# Nanobody edits against a Dinghuibacter DUF7674 protein

The target, a DUF7674 domain-containing protein from Dinghuibacter: MGFGPEHRMINQYEVAACLKDELPQVSRGLSPLAALDVVANIQELTDYARKMASLMNLKEVRKCMVFAEKMYGKGNKYVRDVIENVFVFSFSTLFLGDRPRRKQLQALIPLSLYSVYVRQITAP

The starting nanobody (VHH): QVQLVESGGGLVQAGDSLRLSCAASGRDFSRYDMGWFRQALGKEREFVAVIDHERGSTYYTDSVKGRFTISRDNAKNTVYLQMNSLKPEDTAVYYCARLDPPRRRGGRISRLKYYWGQGTQVTVSS

The two are predicted to dock like this:
Amino acid sequence: MGFGPEHRMINQYEVAACLKDELPQVSRGLSPLAALDVVANIQELTDYARKMASLMNLKEVRKCMVFAEKMYGKGNKYVRDVIENVFVFSFSTLFLGDRPRRKQLQALIPLSLYSVYVRQITAP
Amino acid sequence: QVQLVESGGGLVQAGDSLRLSCAASGRDFSRYDMGWFRQALGKEREFVAVIDHERGSTYYTDSVKGRFTISRDNAKNTVYLQMNSLKPEDTAVYYCARLDPPRRRGGRISRLKYYWGQGTQVTVSS
């Protein structure tokens, strides 16, 4: 990484603060100890996104996608791994339903996360 | 196996300062993130401060920002918590913890793993 002032991958301890700031409704579902655990934080985000998708609340699903994209783009290797293996991995269950619903939800996926998803479903 | 021993707790008055120490046994102390946590009577254990092993970056829960400082001394296998401007609400058992990085096995990523000390009581009287 860089050698100057703060050059900024987001680490695992910063994800909870970001989540609290940007999606407090998701952060409130976490116990105090679990709030430090990035897997727990991203699982809570994933559960919220699935609930909002089942209600076709596209605005809230989009907020989840934007948050996950931010963590993936700015995160260190561990944060990126958690986004891939918890959030993106869940997309197969997120996209259950008829074709019009799936198409609307798929349109919300940022390109960087969609590329990860395609790799996951096409892996040998 | 790591063992963590906290010391420095006690009874103090509001506004006082206190410094906690945590001595870690075992090898490779410098390769692990370390943290302080606390548990007040009737409450769940909560994060107070964490210091990472790579850059020494520090992270604090909101209620202690500006008052508490976590630091580490890798030569002594010790992590510290300097607590200034103590309030009655800071009364708790304080735990040191080693935070083992999660591991990826197959398609799974493990939860954060904690190794806890025995705790040291801090009591702040009004």

Residues are numbered sequentially along each chain, without an antibody numbering scheme. The site on the target is mostly helical. It includes a polar and aromatic stretch from N11 to E14, a largely hydrophobic stretch from P32 to A40 with D37 in a loop, and helical residues from K77 to F89.

All structures and binding effects here are computed, and none is measured. Each design makes one edit to the template, meaning the best binder up to that point, and is compared with it.

## Around the target's Y13, L33 and L36

The first design is D33M, in CDR1, where the binder's aspartate hydrogen-bonds to the target's Y13 and packs against it. With this edit, the binder is predicted to fall far behind the template. No reliable pose emerges, possibly because methionine cannot replace the carboxylate's hydrogen bond.

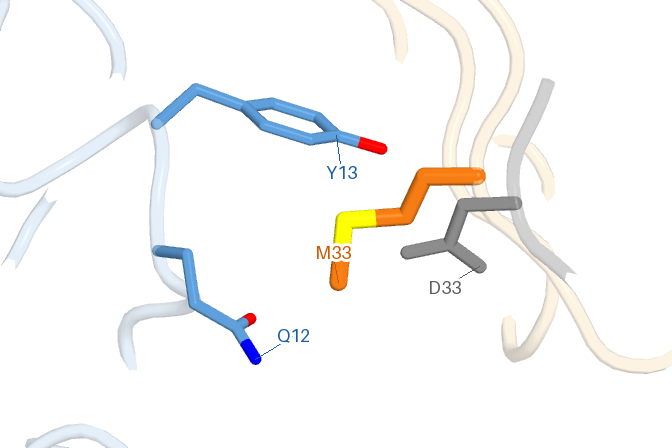
D33M beside the target's Q12 and Y13, with the old side chain gray, the new one orange and target residues blue. In every panel, a dashed line is a polar contact in that particular model; the text counts only contacts that most of the models share.

D33V replaces the same partner of the target's Y13 with a short, branched side chain. The predicted verdict is strongly unfavorable, and the placement of the binder is again uncertain. Valine is close to aspartate in size, which suggests that fit alone is insufficient.

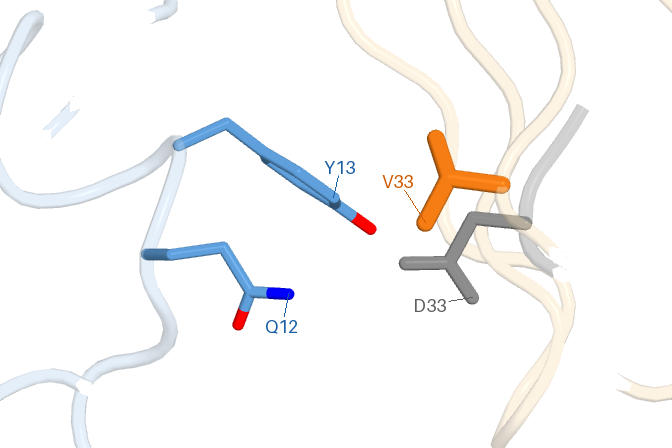
D33V beside the target's Q12 and Y13.

Y114V shrinks a CDR3 tyrosine that rests on the target's L33. This variant is modelled to bind about as well as the template, which stays in place. Valine makes no lasting contact, so the tyrosine's packing appears dispensable.

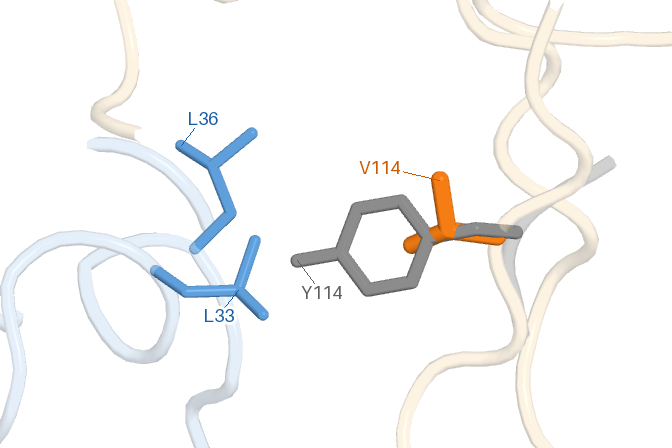
Y114V with the target's L33 and L36.

L112R puts a positive charge in CDR3, where leucine packs on the target's L36 and D37. The model predicts a much weaker interface and cannot settle on a pose. The nearby acid might seem a natural partner, but a long, charged side chain probably fits poorly against the target's L36.

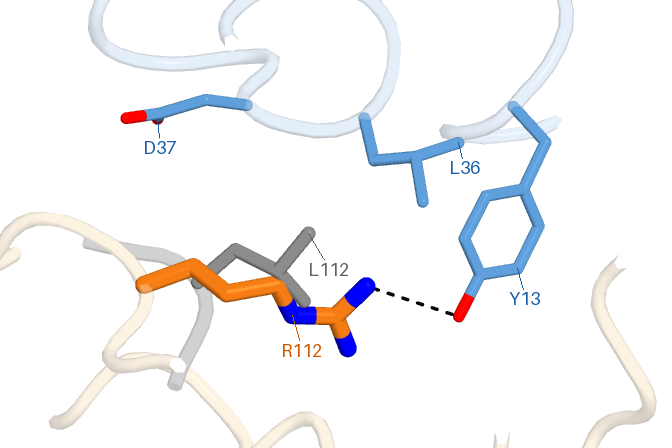
L112R with the target's Y13, L36 and D37.

D33Y swaps the aspartate bonded to the target's Y13 for an aromatic ring. Against the template, it computes as far worse. There is no dependable pose to inspect, though a hydroxyl on a bulky ring seems a poor substitute for a compact carboxylate.

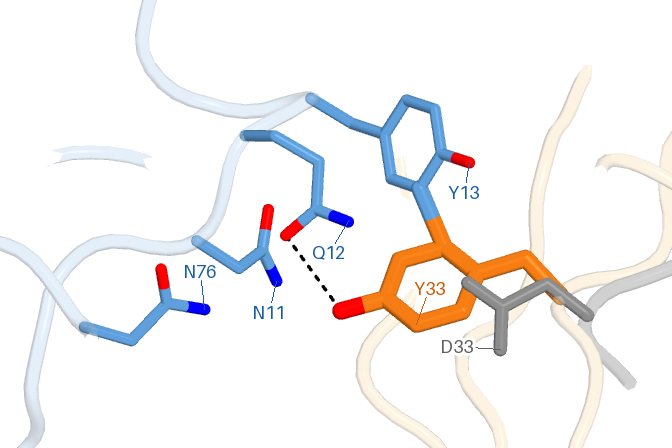
D33Y among the target's N11, Q12, Y13 and N76.

## The CDRs at the target's N11, Q12, D37 and Y78

P101L changes a CDR3 proline that has no stable contact with the target. With it, the binder is predicted to outbind the template, and this design becomes the new template. Leucine packs on the target's Q12 and Y78. The binder's D33 also gains a hydrogen bond to Q12, its D52 gains one to N11, and its P102 meets the target's V39. The longer side chain and freer backbone may together help the loops settle.

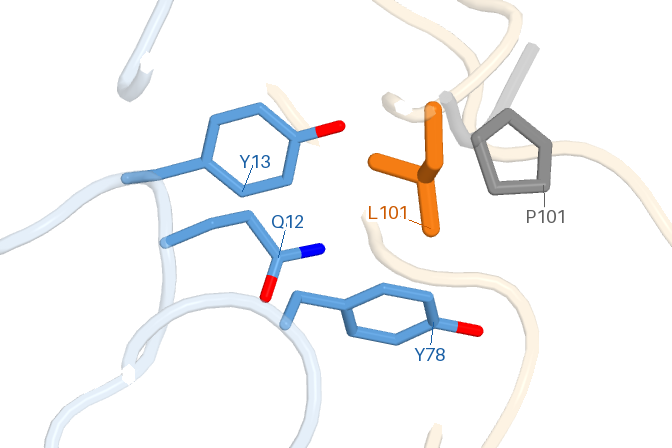
P101L with the target's Q12, Y13 and Y78.

L112K replaces the leucine that packs on the target's L36 and D37 and bonds to D37 through its backbone. The computed verdict is heavily unfavorable. Lysine instead hydrogen-bonds to the target's Y13, and the binder's R111 loses its salt bridge to D37. Framework residues form new contacts with the target's P32 and L33, suggesting that the binder shifts when leucine is lost.

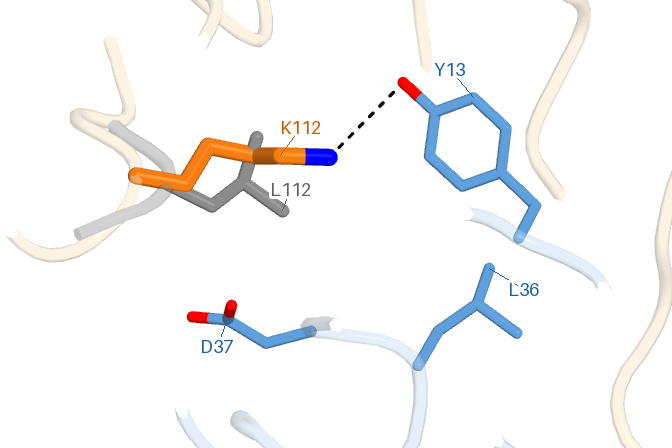
L112K with the target's Y13, L36 and D37.

D33E lengthens the acid that now hydrogen-bonds to both Q12 and Y13 on the target. The variant is expected to bind far worse, and it yields no trustworthy pose. Since the charge is preserved, the position probably depends on aspartate's exact reach.

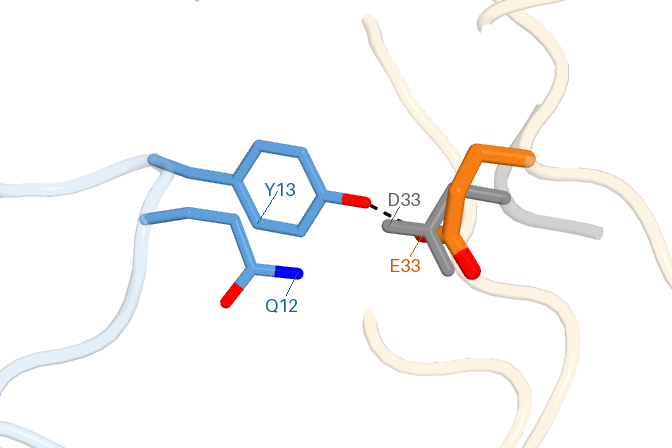
D33E beside the target's Q12 and Y13.

E54Y alters a CDR2 glutamate that only grazes the target's Y78. The model predicts that it greatly weakens the interface. Tyrosine finds no consistent partner, and the binder's D52 loses its hydrogen bond to the target's N11. A disturbed CDR2 loop is plausible, though the contacts do not fully explain so large a drop.

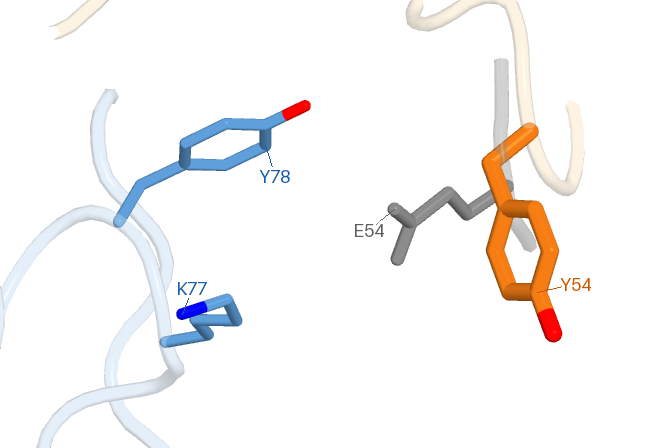
E54Y near the target's K77 and Y78.

D52F replaces the CDR2 aspartate that hydrogen-bonds to the target's N11. The prediction is far worse than for the template, with no well-defined pose. Phenylalanine cannot make that bond and may also crowd this polar spot.

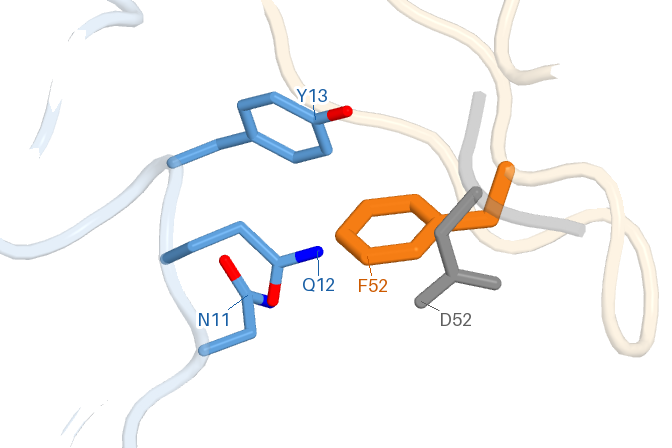
D52F with the target's N11, Q12 and Y13.

L101N puts an amide where leucine packs on the target's Q12 and Y78. With this edit, the binder is predicted to track the template closely, and leucine is kept. Asparagine still lies against Y78 and hydrogen-bonds to the target's Q12 and Y13. Polar bonds apparently can stand in for some packing when the side chain is of similar size.

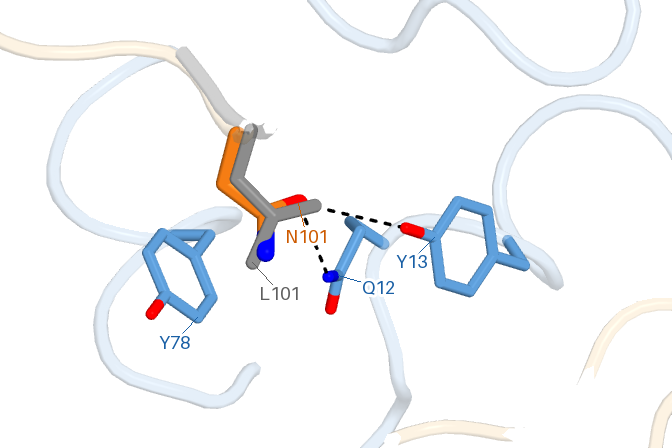
L101N with the target's Q12, Y13 and Y78.

## CDR3 on the helices and CDR2 at the rim

Y114W enlarges the tyrosine that packs on the target's L33 and, in this template, hydrogen-bonds to its backbone. The modelled verdict is sharply unfavorable. Tryptophan packs on the target's Y13 instead, while the binder's R45 and E46 meet the target's L33 and P32. The binder's F37 loses contact with L36, its D52 no longer bonds to N11, and its Y59 no longer packs there. The larger ring likely forces a different seating.

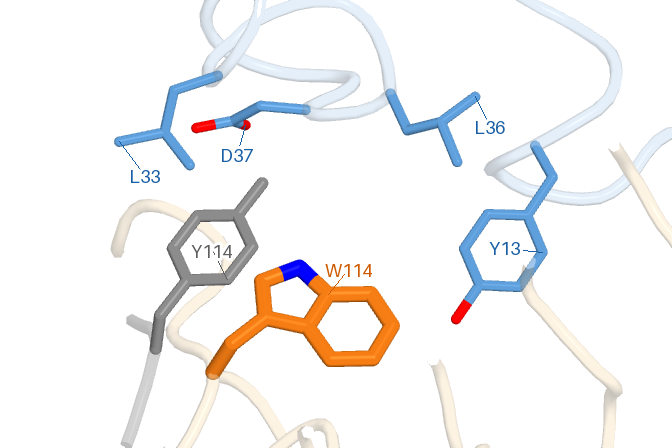
Y114W with the target's Y13, L33, L36 and D37.

I109M changes a CDR3 isoleucine lying on the target's V39, D81, V82 and N85. This variant is predicted to bind better and takes over as the template. Methionine keeps V39, V82 and N85, gives up D81 and reaches V86. Its flexible, unbranched chain seems better suited to this valine-rich patch.

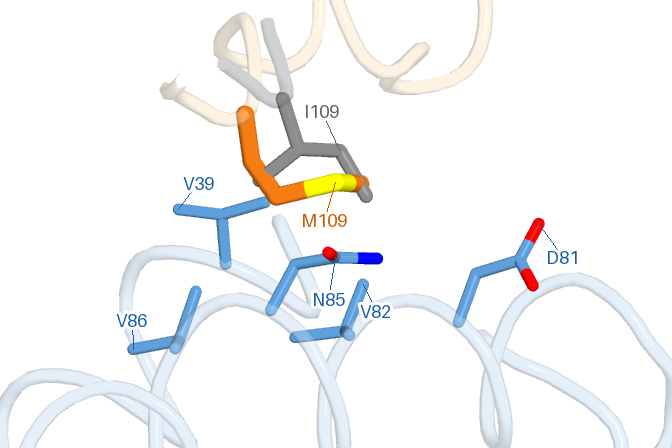
I109M among the target's V39, D81, V82, N85 and V86.

R55E reverses the charge of a CDR2 residue that merely brushes the target's H7. The model leaves predicted binding about the same, and the edit is not carried forward. Glutamate holds no regular contact, consistent with a position at the edge of the interface.

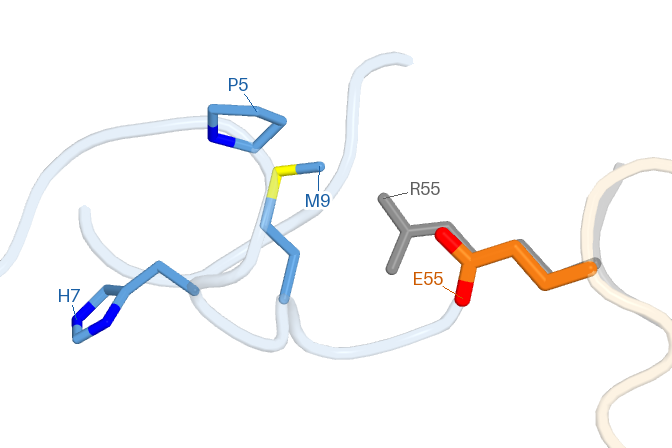
R55E near the target's P5, H7 and M9.

L112N substitutes a polar residue of similar size for the leucine on the target's L36 and D37. It computes as worse than the template. Asparagine keeps the packing and backbone bond to D37 but loses L36. The binder's M109 also trades the target's V39 for D81, and its Y114 loses the bond to the target's L33. Similar size may limit the damage, but nonpolar contact with L36 appears to matter.

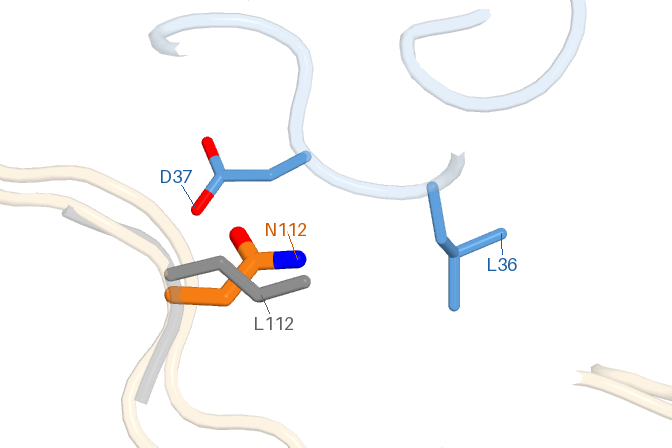
L112N with the target's L36 and D37.

Y114F removes the hydroxyl from the tyrosine that packs on the target's L33 and bonds to its backbone. With this edit, the binder is expected to outbind the template, and it becomes the template in turn. Phenylalanine packs on the target's L36 instead. The hydrogen bond seems expendable, and a plain ring may sit more comfortably on this leucine surface.

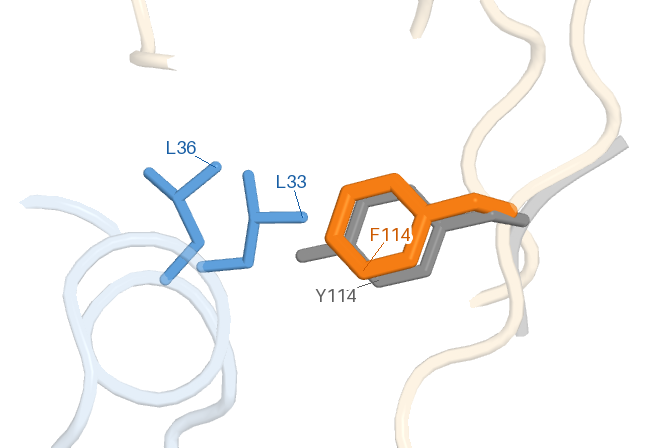
Y114F with the target's L33 and L36.

L101E brings an acid to the position that packs on the target's Q12 and Y78. The predicted verdict is strongly unfavorable. Glutamate packs on Y78 and hydrogen-bonds to it, but Q12 is lost. The binder's D52 loses its bond to N11, and its E54 loses the salt bridge to the target's K77 and hydrogen bond to Y78 that it makes in this template. Since neutral asparagine is tolerated, the likely problem is another negative charge near the binder's own acids.

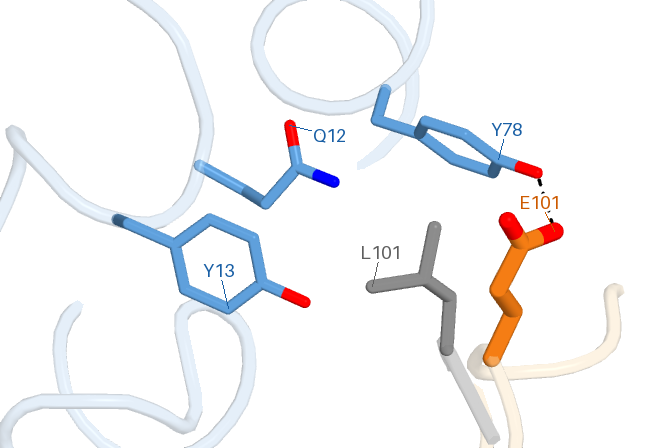
L101E with the target's Q12, Y13 and Y78.

L112F places a larger hydrophobic residue where leucine meets the target's L36 and D37. The variant is modelled to bind far worse. Phenylalanine keeps both packing contacts and adds the target's Y13, but the backbone bond to D37 disappears, as do the contacts of the binder's E54 with K77 and Y78. The ring is probably too bulky to preserve the binder's seating.

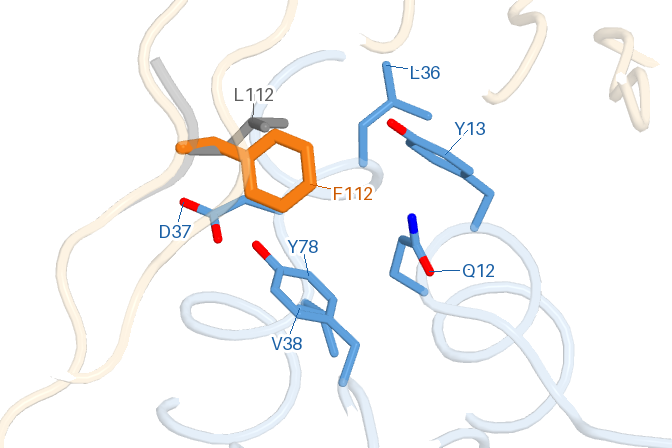
L112F among the target's Q12, Y13, L36, D37, V38 and Y78.

## What the target wants

The best design overall is P101L+I109M+Y114F, which has a confidently modelled interface and is predicted to bind far better than the starting nanobody.

Its sequence: QVQLVESGGGLVQAGDSLRLSCAASGRDFSRYDMGWFRQALGKEREFVAVIDHERGSTYYTDSVKGRFTISRDNAKNTVYLQMNSLKPEDTAVYYCARLDLPRRRGGRMSRLKFYWGQGTQVTVSS

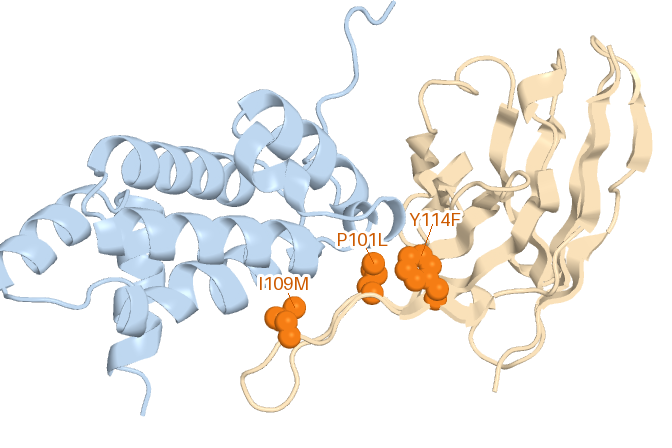
The final complex, with the target pale blue, the binder pale orange and the side chains that differ from the start as orange spheres.

At the target's N11, Q12 and Y13, the predictions favor short polar partners. They support keeping the binder's D33, where even glutamate scores poorly, along with D52 and the acid at 54 that meets the target's K77 and Y78. Binder position 101 suits a medium, uncharged side chain, either leucine or asparagine, while position 55 tolerates either charge tried.

On the target's hydrophobic surface, the predictions favor carefully sized nonpolar residues: leucine at binder position 112 and phenylalanine at 114 against L36, and methionine at 109 against V39 and V86. The binder's F37, F47 and W116 cover the target's L33 and L36, its Y59 lies along N11 to E14, and its R111 pairs with D37, though no edit tests these directly.

The changes predicted to cost most are any tested replacement of the binder's D33, aromatic rings at 52, 54 or 112, tryptophan at 114, a positive charge at 112 and a negative charge at 101.